The binder covers a surface of the phage gp6-like head-tail connector protein from Spartinivicinus that takes in the N-terminus, one face of a helix bearing acidic and hydrophobic side chains, and the loop that follows. The binder is an antibody Fv. All structures and binding effects here are computed rather than measured.

Target sequence: MLELNLVKKHLNIDEEITEDDAYVQVLIEAAIANFESTTQRPLVQDNPTDIAVVITREIEIGLLMLIGHWYNNRESVVIGGVVSELPLSTQTIWNKYRFKSL

Starting design: VH: QVQLVQSGAEVKKPGASVKVSCKAFGYNFLSYKIHWVRQAPGQGLEWVGWILPISGITNYAQKFQGRVTMTRDTSISTAYMELSRLRSDDTAVYYCARTLWGFRTIGIWGQGTMVTVSS VL: DIQMTQSPSSVSASVGDRVTIACRASESIGYYVNWYQQRPGKAPQLLIQALSILHSGVPSRFSGSGSGTDFTLTINSLQPEDFATYYCQQYKNNLYTFGGGTKLEIK

Backbone model:
Amino acid sequence: MLELNLVKKHLNIDEEITEDDAYVQVLIEAAIANFESTTQRPLVQDNPTDIAVVITREIEIGLLMLIGHWYNNRESVVIGGVVSELPLSTQTIWNKYRFKSL
Amino acid sequence: QVQLVQSGAEVKKPGASVKVSCKAFGYNFLSYKIHWVRQAPGQGLEWVGWILPISGITNYAQKFQGRVTMTRDTSISTAYMELSRLRSDDTAVYYCARTLWGFRTIGIWGQGTMVTVSS
Amino acid sequence: DIQMTQSPSSVSASVGDRVTIACRASESIGYYVNWYQQRPGKAPQLLIQALSILHSGVPSRFSGSGSGTDFTLTINSLQPEDFATYYCQQYKNNLYTFGGGTKLEIK
Repeated sequence: MLELNLVKKHLNIDEEITEDDAYVQVLIEAAIANFESTTQRPLVQDNPTDIAVVITREIEIGLLMLIGHWYNNRESVVIGGVVSELPLSTQTIWNKYRFKSL
Repeated sequence: QVQLVQSGAEVKKPGASVKVSCKAFGYNFLSYKIHWVRQAPGQGLEWVGWILPISGITNYAQKFQGRVTMTRDTSISTAYMELSRLRSDDTAVYYCARTLWGFRTIGIWGQGTMVTVSS
Repeated sequence: DIQMTQSPSSVSASVGDRVTIACRASESIGYYVNWYQQRPGKAPQLLIQALSILHSGVPSRFSGSGSGTDFTLTINSLQPEDFATYYCQQYKNNLYTFGGGTKLEIK
């Protein structure tokens, strides 16, 4: 489950090191918002619909890679905003979940 | 197993302040916003604001700006809402509630705390 | 702030009926709408998130629909336990607004 401790493990931050915890939590929320804004689909833990997407392992990895990208580059993140540029790997994953444009 | 337990009922006079507590159990308190929602007797639900416990960042409804303060004590997994300069129309049940994963939908509610403001 | 106008304010219906509750937002809110149920003397409970997603454990007789500014909660085949007050709630831009509520009474 994509939560603070899993993300810290991905970032190679020991559990007891809490200096960046508030920043990492902002990144988690921003990454989820980025998926939802890019795909125009809500991300949920269960009960998928025609619109809502259940967080799969693939999506989880995409979120972790996006968070890692931001964390390692110390980029500013707007709470509830969308980062305008996606890494290519993230863009490839998100595109699988977008509705086809008409 | 996720549970929010609130402090007991309070009776206050106009002009006083009240501080309601909300203790969290069964999850990582730091990562999920705590919302406060109130309901006057016989009336609808009214959003007061939220706090993100890990940072202490808050967001208040415009109506409550300047009168409400939301805080938390991370060592005891407890959120607080303080409402100052109480009026009789602040008489309500005050709920704390947690977001679901995804961090936007209010999904888990405390039992509510009745605050009565009367002379 | 985005305002949510809910109608009707109350409705009486019989077990087995289909009930429809409407909610209108003061501006377009997309799928950023939730529905809550509140039984007398109890805290509210989430029914539907993000327009149409049933919360875990919610019976399939509940459904949500709509778009733009106009949203509907539908209860198919009303049951005695559905006697409650229902609220819509918008959450666009991390600001939250509830509708005025609809009290559902069983005849």

Binder residues carry H: or L: for the heavy or light chain, numbered sequentially along each; residues without a prefix belong to the target.

In the starting model, H:Trp101 lies among Met1, Leu2, Ile32, Leu43, Val44, Gln45 and Ile55, and H:Tyr32 hydrogen-bonds to Glu3. Along the helix, H:Ser31 hydrogen-bonds to Gln25, H:Ile54 and H:Phe103 supply packing, and H:Lys33 and H:Arg104 form salt bridges with Glu29 and Glu36, respectively. L:Tyr31, L:Ala50 and L:Ile53 gather around Pro42. Each variant is made from and compared with the reference, the best design so far.

## Variant 1

Do phenylalanine in place of H:Asn28, glutamate in place of L:Ile53 and phenylalanine in place of L:Leu54 together raise, lower or preserve binding?

Result: They lower predicted binding. L:Ile53 rests against Pro42, Thr49 and Ala52, while H:Asn28 only grazes Leu4 and L:Leu54 Asn47. The variant cannot be placed reliably. A charge on a largely nonpolar patch may be costly, but the mutations are not tested separately.

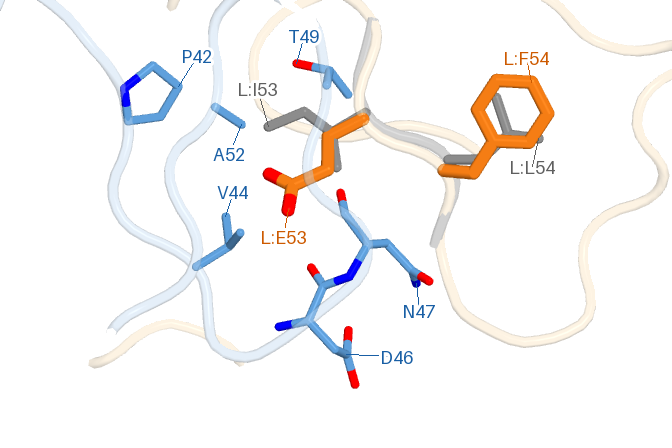
Glutamate at L:53 and phenylalanine at L:54, overlaid on the reference pose near Pro42 and Asn47, with old side chains gray, new ones orange and target residues blue. Here and below, any dashes link polar atoms that lie close in one sampled model; the text counts only contacts that most of the models share.

## Variant 2

Does leucine in place of H:Ser31 leave binding better or worse than the reference?

Result: Worse, by prediction. The serine hydrogen-bonds to Gln25 through both backbone and side chain. Leucine's contacts are uncertain, but it has no hydroxyl to keep the side-chain bond, which may explain the decline.

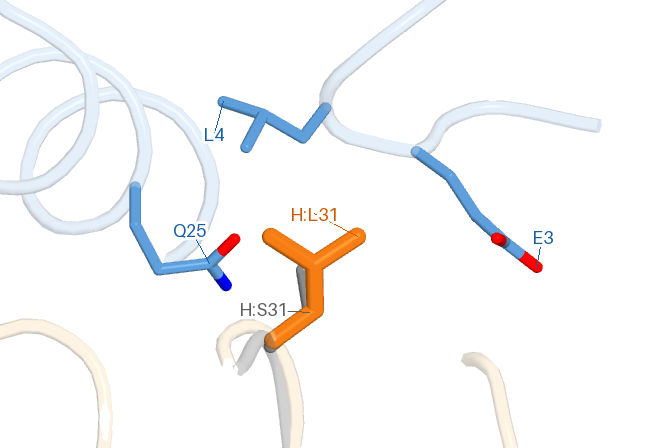
Leucine at H:31, overlaid on the reference pose near Leu4 and Gln25.

## Variant 3

Would the variant with lysine in place of H:Ser31 outcompete the reference for the target?

Result: No, it is predicted to lose. No dependable structure emerges. Lysine can donate hydrogen bonds, but may be too long to reproduce serine's close link to Gln25.

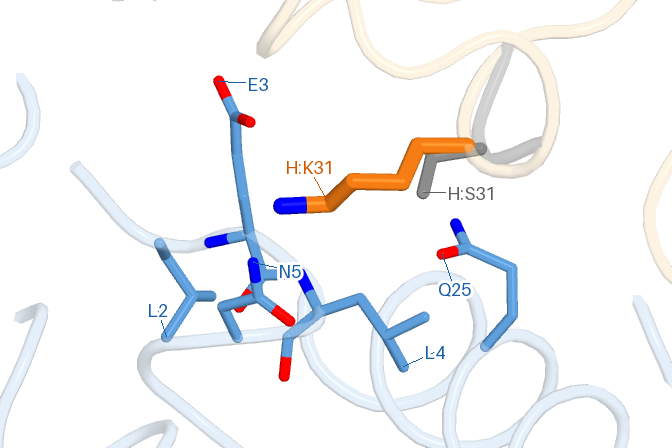
Lysine at H:31, overlaid on the reference pose near Glu3, Leu4 and Gln25.

## Variant 4

With phenylalanine in place of L:Tyr31, is binding stronger or weaker?

Result: Stronger, as modelled. The ring keeps its packing against Gln40, Arg41 and Pro42 and adds Glu36, although H:Ser31 loses a hydrogen bond to Gln25. This site seems to use the ring without needing the hydroxyl. The variant becomes the reference.

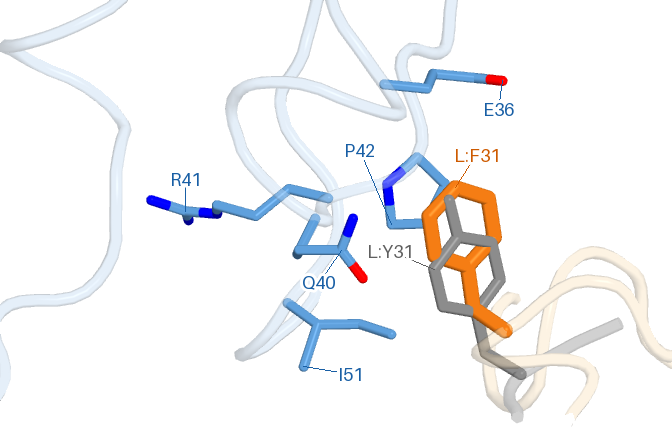
Phenylalanine at L:31 with Glu36, Gln40, Arg41 and Pro42.

## Variant 5

Is asparagine in place of L:Phe31 affinity-enhancing, affinity-reducing or neutral?

Result: Strongly affinity-reducing, by prediction. The new contacts are unresolved, but a small polar amide probably cannot cover the surface that the ring spans from Glu36 to Pro42.

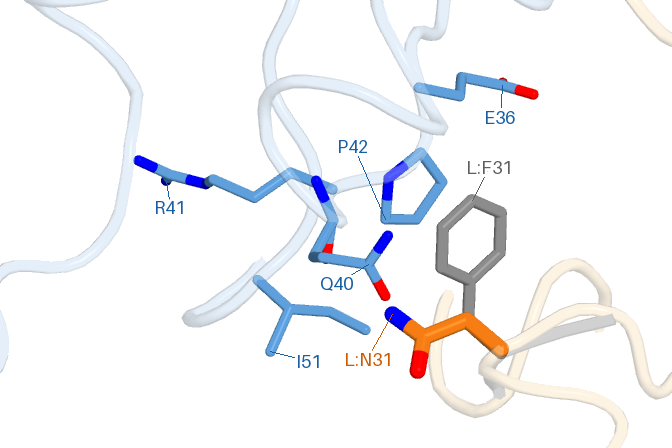
Asparagine at L:31, overlaid on the reference pose near Glu36 and Pro42.

## Variant 6

Does tyrosine in place of H:Trp101 raise, lower or preserve binding?

Result: It lowers predicted binding sharply. Tryptophan hydrogen-bonds to the Leu2 backbone and nestles against Ile32, Leu43, Val44, Gln45 and Ile55. Tyrosine's placement is uncertain; its single ring probably cannot match both the breadth and the bonding geometry of the indole.

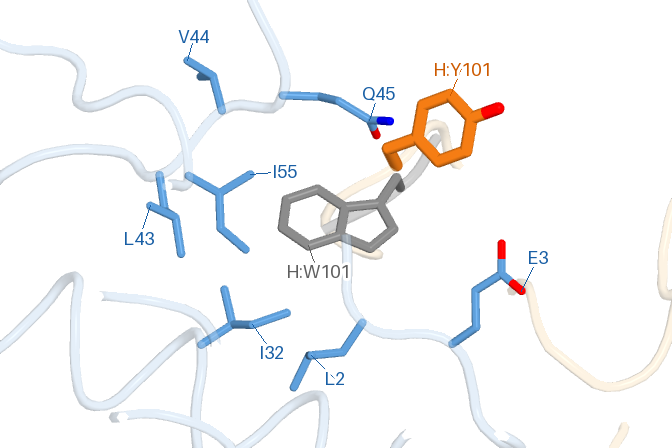
Tyrosine at H:101 with Leu2, Ile32, Leu43 and Ile55.

## Variant 7

Is binding better or worse with serine in place of both H:Lys33 and H:Thr99, and glycine in place of H:Phe103?

Result: Worse, as computed. The mutations remove the charge that pairs with Glu29 and the ring that covers Ile28, Glu29 and Ile32; H:Thr99 has no lasting target contact. Either loss could matter, and there is no reliable model of the new complex.

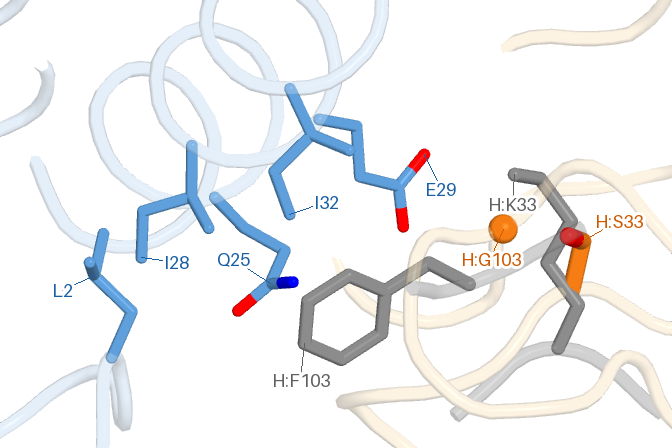
Glycine at H:103 and serine at H:33 with Ile28, Glu29 and Ile32.

## Variant 8

Would a variant with asparagine in place of L:Tyr32, phenylalanine in place of L:Ser52 and glycine in place of L:Leu54 outcompete the reference?

Result: No, it is expected to lose by a wide margin. The original residues only brush the target: L:Tyr32 at Glu36, L:Ser52 at Thr49 and Ile51, and L:Leu54 at Asn47. The variant has no trustworthy pose, and these faint contacts do not explain so large a drop.

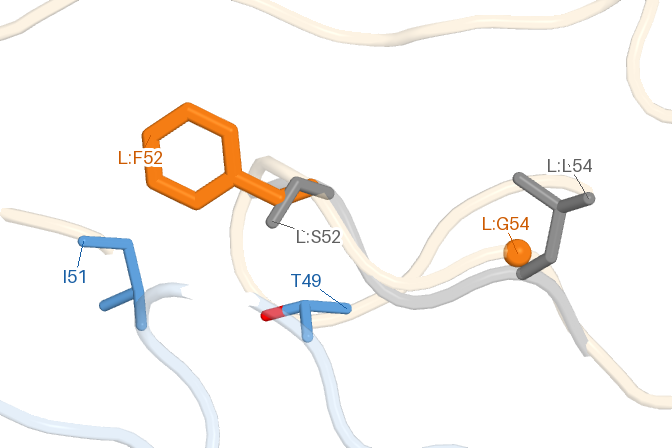
Phenylalanine at L:52 and glycine at L:54 with Thr49 and Ile51.

## Variant 9

Which word fits binding with histidine in place of H:Trp101: stronger or weaker?

Result: Much weaker, by prediction. Histidine offers a ring NH, as tryptophan does, but is smaller and more polar. Its position is unsettled, though the outcome suggests that a hydrogen-bond donor alone is not enough here.

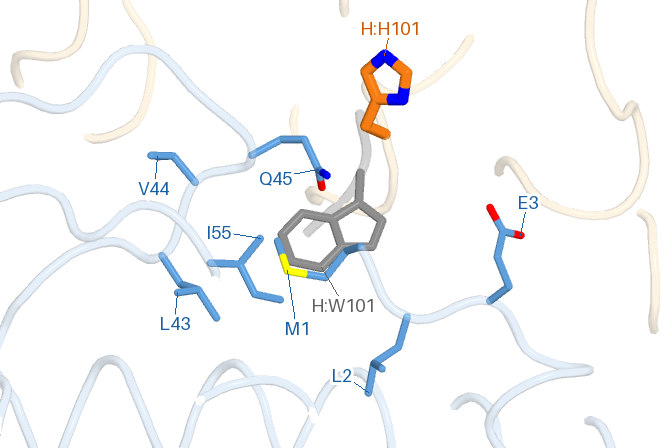
Histidine at H:101 with Leu2, Leu43 and Ile55.

## Variant 10

Is the combination of lysine in place of H:Tyr32, isoleucine in place of H:Phe103 and leucine in place of H:Arg104 affinity-enhancing, affinity-reducing or neutral?

Result: Strongly affinity-reducing, as computed. In the reference, H:Tyr32 skims Glu3, H:Phe103 lies on the helix and H:Arg104 pairs with Glu36. The new arrangement is unclear. Losing the salt bridge and the aromatic packing plausibly hurts, but no single mutation can be blamed.

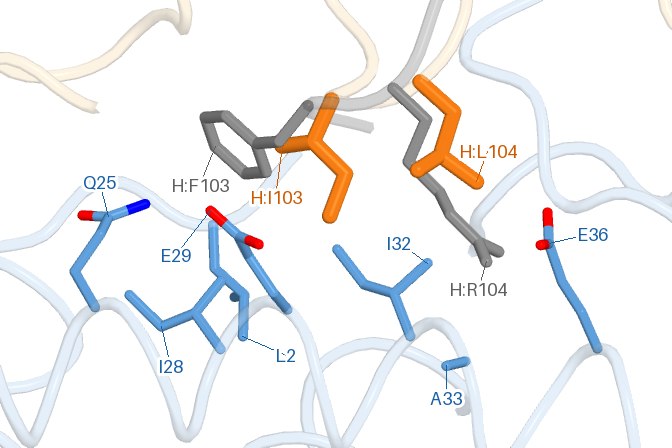
Isoleucine at H:103 and leucine at H:104 with Ile28, Ile32 and Glu36.

## Variant 11

Does valine in place of L:Ile53 raise, lower or preserve binding?

Result: It raises predicted binding greatly. Isoleucine contacts Pro42, Thr49 and Ala52, whereas valine meets Val44 and Asn47. L:Leu54 gains a backbone hydrogen bond to Asn47, while L:Leu51 loses its packing against Ile51. The shorter side chain may let the two loops settle together more favorably. This variant becomes the reference.

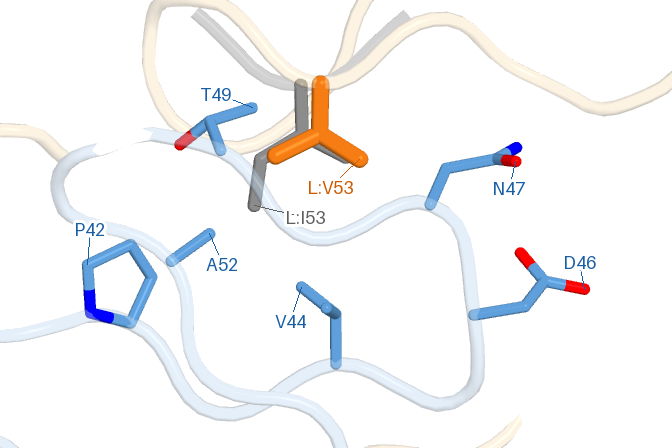
Valine at L:53 with Pro42, Val44, Asn47 and Thr49.

## Variant 12

Does isoleucine in place of L:Phe31 leave binding better or worse than the reference?

Result: Far worse, as modelled. Isoleucine keeps Pro42 but gives up Glu36, Gln40 and Arg41, and L:Val53 no longer packs against Asn47. Together with the asparagine variant, this suggests that the site needs a broad, flat ring more than simple hydrophobicity.

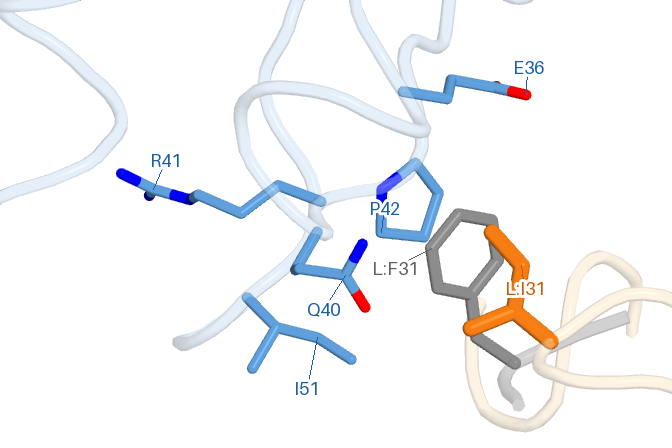
Isoleucine at L:31 with Glu36, Gln40, Arg41 and Pro42.

## Variant 13

Would the variant with isoleucine in place of H:Trp101 outcompete the reference?

Result: No, it is predicted to fall far behind. Tryptophan touches Met1, Ile32, Leu43, Gln45 and Ile55 and bonds to the Leu2 backbone. Isoleucine retains only Gln45, has no side-chain donor and probably leaves the site underfilled.

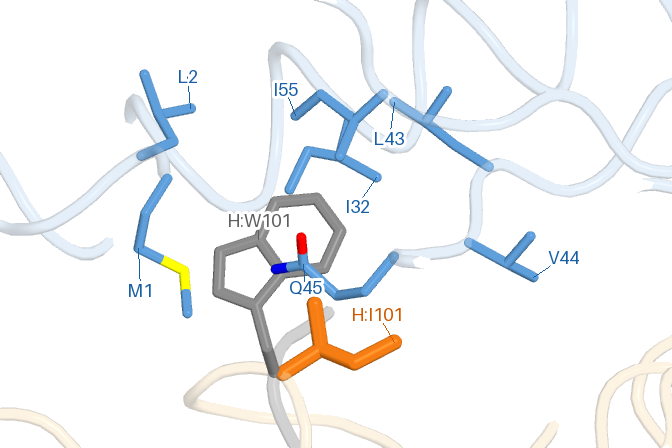
Isoleucine at H:101 with Met1, Leu2, Ile32 and Gln45.

## Variant 14

With alanine in place of both H:Ser55 and L:Ser52, and serine in place of H:Thr99, is binding stronger or weaker?

Result: Neither; predicted binding is about equal. Before and after, H:55 grazes Ala22, L:52 grazes Thr49 and H:99 makes no persistent contact. These small peripheral changes seem to be tolerated, and the reference stays.

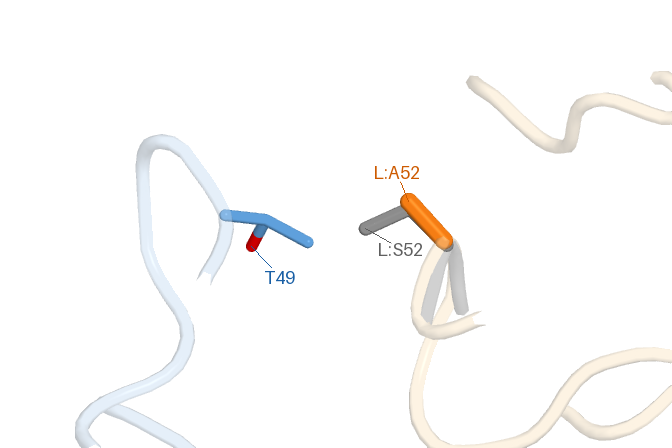
Alanine at L:52 with Thr49.

## Variant 15

Is leucine in place of H:Trp101 affinity-enhancing, affinity-reducing or neutral?

Result: Strongly affinity-reducing, in the model. Leucine keeps Met1 and Gln45 but loses Ile32, Leu43, Ile55 and the bond to Leu2. Elsewhere, H:Ile54 trades Ala22 and Gln25 for Leu4, and H:Ser55 settles against Ala22. These shifts apparently cannot make up for the missing indole.

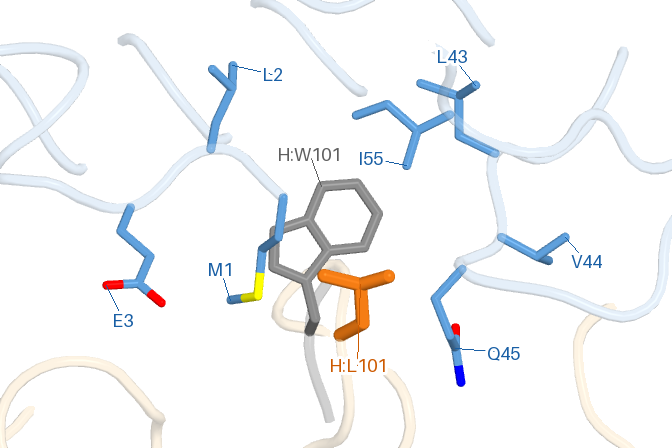
Leucine at H:101 with Met1, Leu2, Leu43 and Gln45.

## Variant 16

Does alanine in place of H:Ser55, on its own, raise, lower or preserve binding?

Result: It roughly preserves predicted binding. Either residue makes only glancing contact with Ala22, so the hydroxyl appears to contribute little. The mutation is not carried forward.

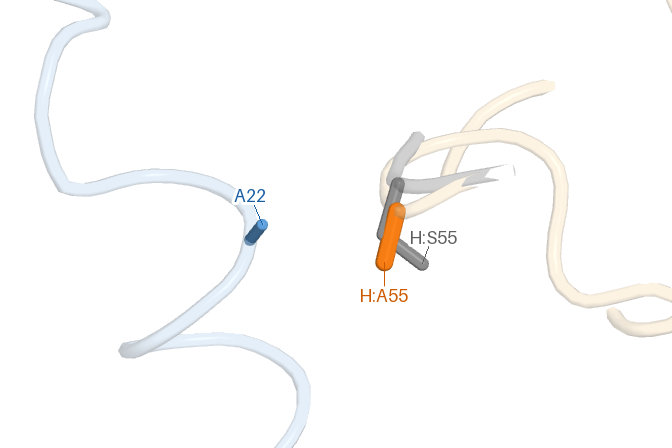
Alanine at H:55 with Ala22.

## Variant 17

On the current reference, does leucine in place of H:Ser31 leave binding better or worse?

Result: Neither; modelled binding looks about equal. Serine now only brushes Leu4 and Gln25. Leucine packs against Leu4 and makes a backbone hydrogen bond to Gln25, while L:Ser52 gains a bond to Thr49. Unlike in Variant 2, there is no serine hydrogen bond to lose, which may explain the difference. The reference stays.

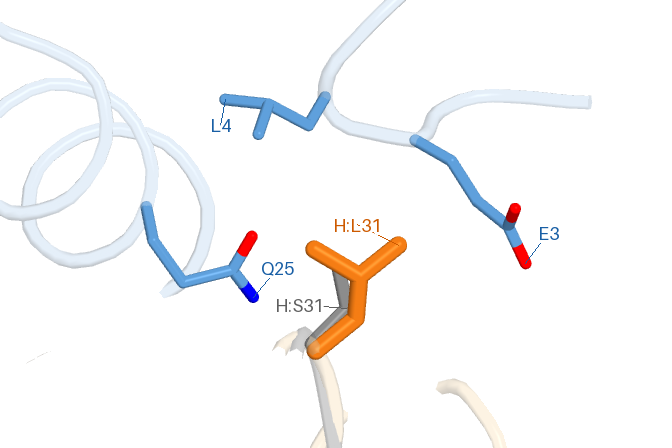
Leucine at H:31 with Glu3, Leu4 and Gln25.

## Variant 18

Would a variant with proline in place of H:Gly102, arginine in place of L:Tyr32 and threonine in place of L:Ser52 outcompete the reference?

Result: Yes, it is predicted to. Proline packs against Ile32, which glycine hardly reaches. Threonine turns a faint contact into a hydrogen bond to Thr49 and packing against Thr49 and Ile51. Arginine has no stable contact, where tyrosine grazes Glu36. In addition, H:Arg104 bonds to the Leu43 backbone and L:Leu51 regains Ile51. Closer packing and a stiffer heavy-chain loop may both help, but no mutation is isolated. All three are kept.

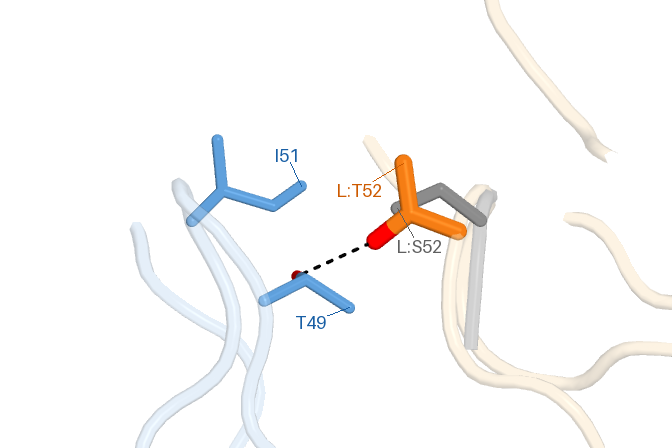
Threonine at L:52 with Thr49 and Ile51.

## The best design

Variant 18 is the best overall, with far better predicted binding than the start and a confidently modelled interface. It carries H:Pro102, L:Phe31, L:Arg32, L:Thr52 and L:Val53.

Final design: VH: QVQLVQSGAEVKKPGASVKVSCKAFGYNFLSYKIHWVRQAPGQGLEWVGWILPISGITNYAQKFQGRVTMTRDTSISTAYMELSRLRSDDTAVYYCARTLWPFRTIGIWGQGTMVTVSS VL: DIQMTQSPSSVSASVGDRVTIACRASESIGFRVNWYQQRPGKAPQLLIQALTVLHSGVPSRFSGSGSGTDFTLTINSLQPEDFATYYCQQYKNNLYTFGGGTKLEIK

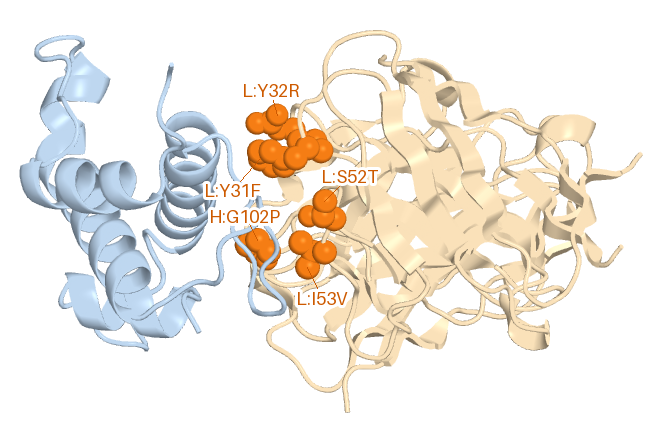
The whole final complex, with the target pale blue, the binder pale orange and side chains that differ from the start as orange spheres.

## What the target wants

The predictions favor two aromatic anchors. Tryptophan at H:101 spans the target's N-terminus, helix and loop and bonds to the Leu2 backbone; tyrosine, histidine, isoleucine and leucine all fall far short. At L:31, phenylalanine covers Glu36 and Gln40 to Pro42, doing better than tyrosine and far better than asparagine or isoleucine.

Along the helix, they favor keeping H:Lys33 and H:Arg104 opposite Glu29 and Glu36, with H:Phe103 and H:Pro102 against Ile32, although these positions change only in combinations. Against the loop, they favor a compact valine at L:53, accompanied by a backbone bond from L:Leu54 to Asn47, and possibly threonine at L:52. H:55 tolerates alanine, while tolerance for leucine at H:31 depends on the rest of the design.

The changes to avoid are shrinking either aromatic ring system and, less certainly, removing the helix-facing charges and ring or putting a negative charge at L:53.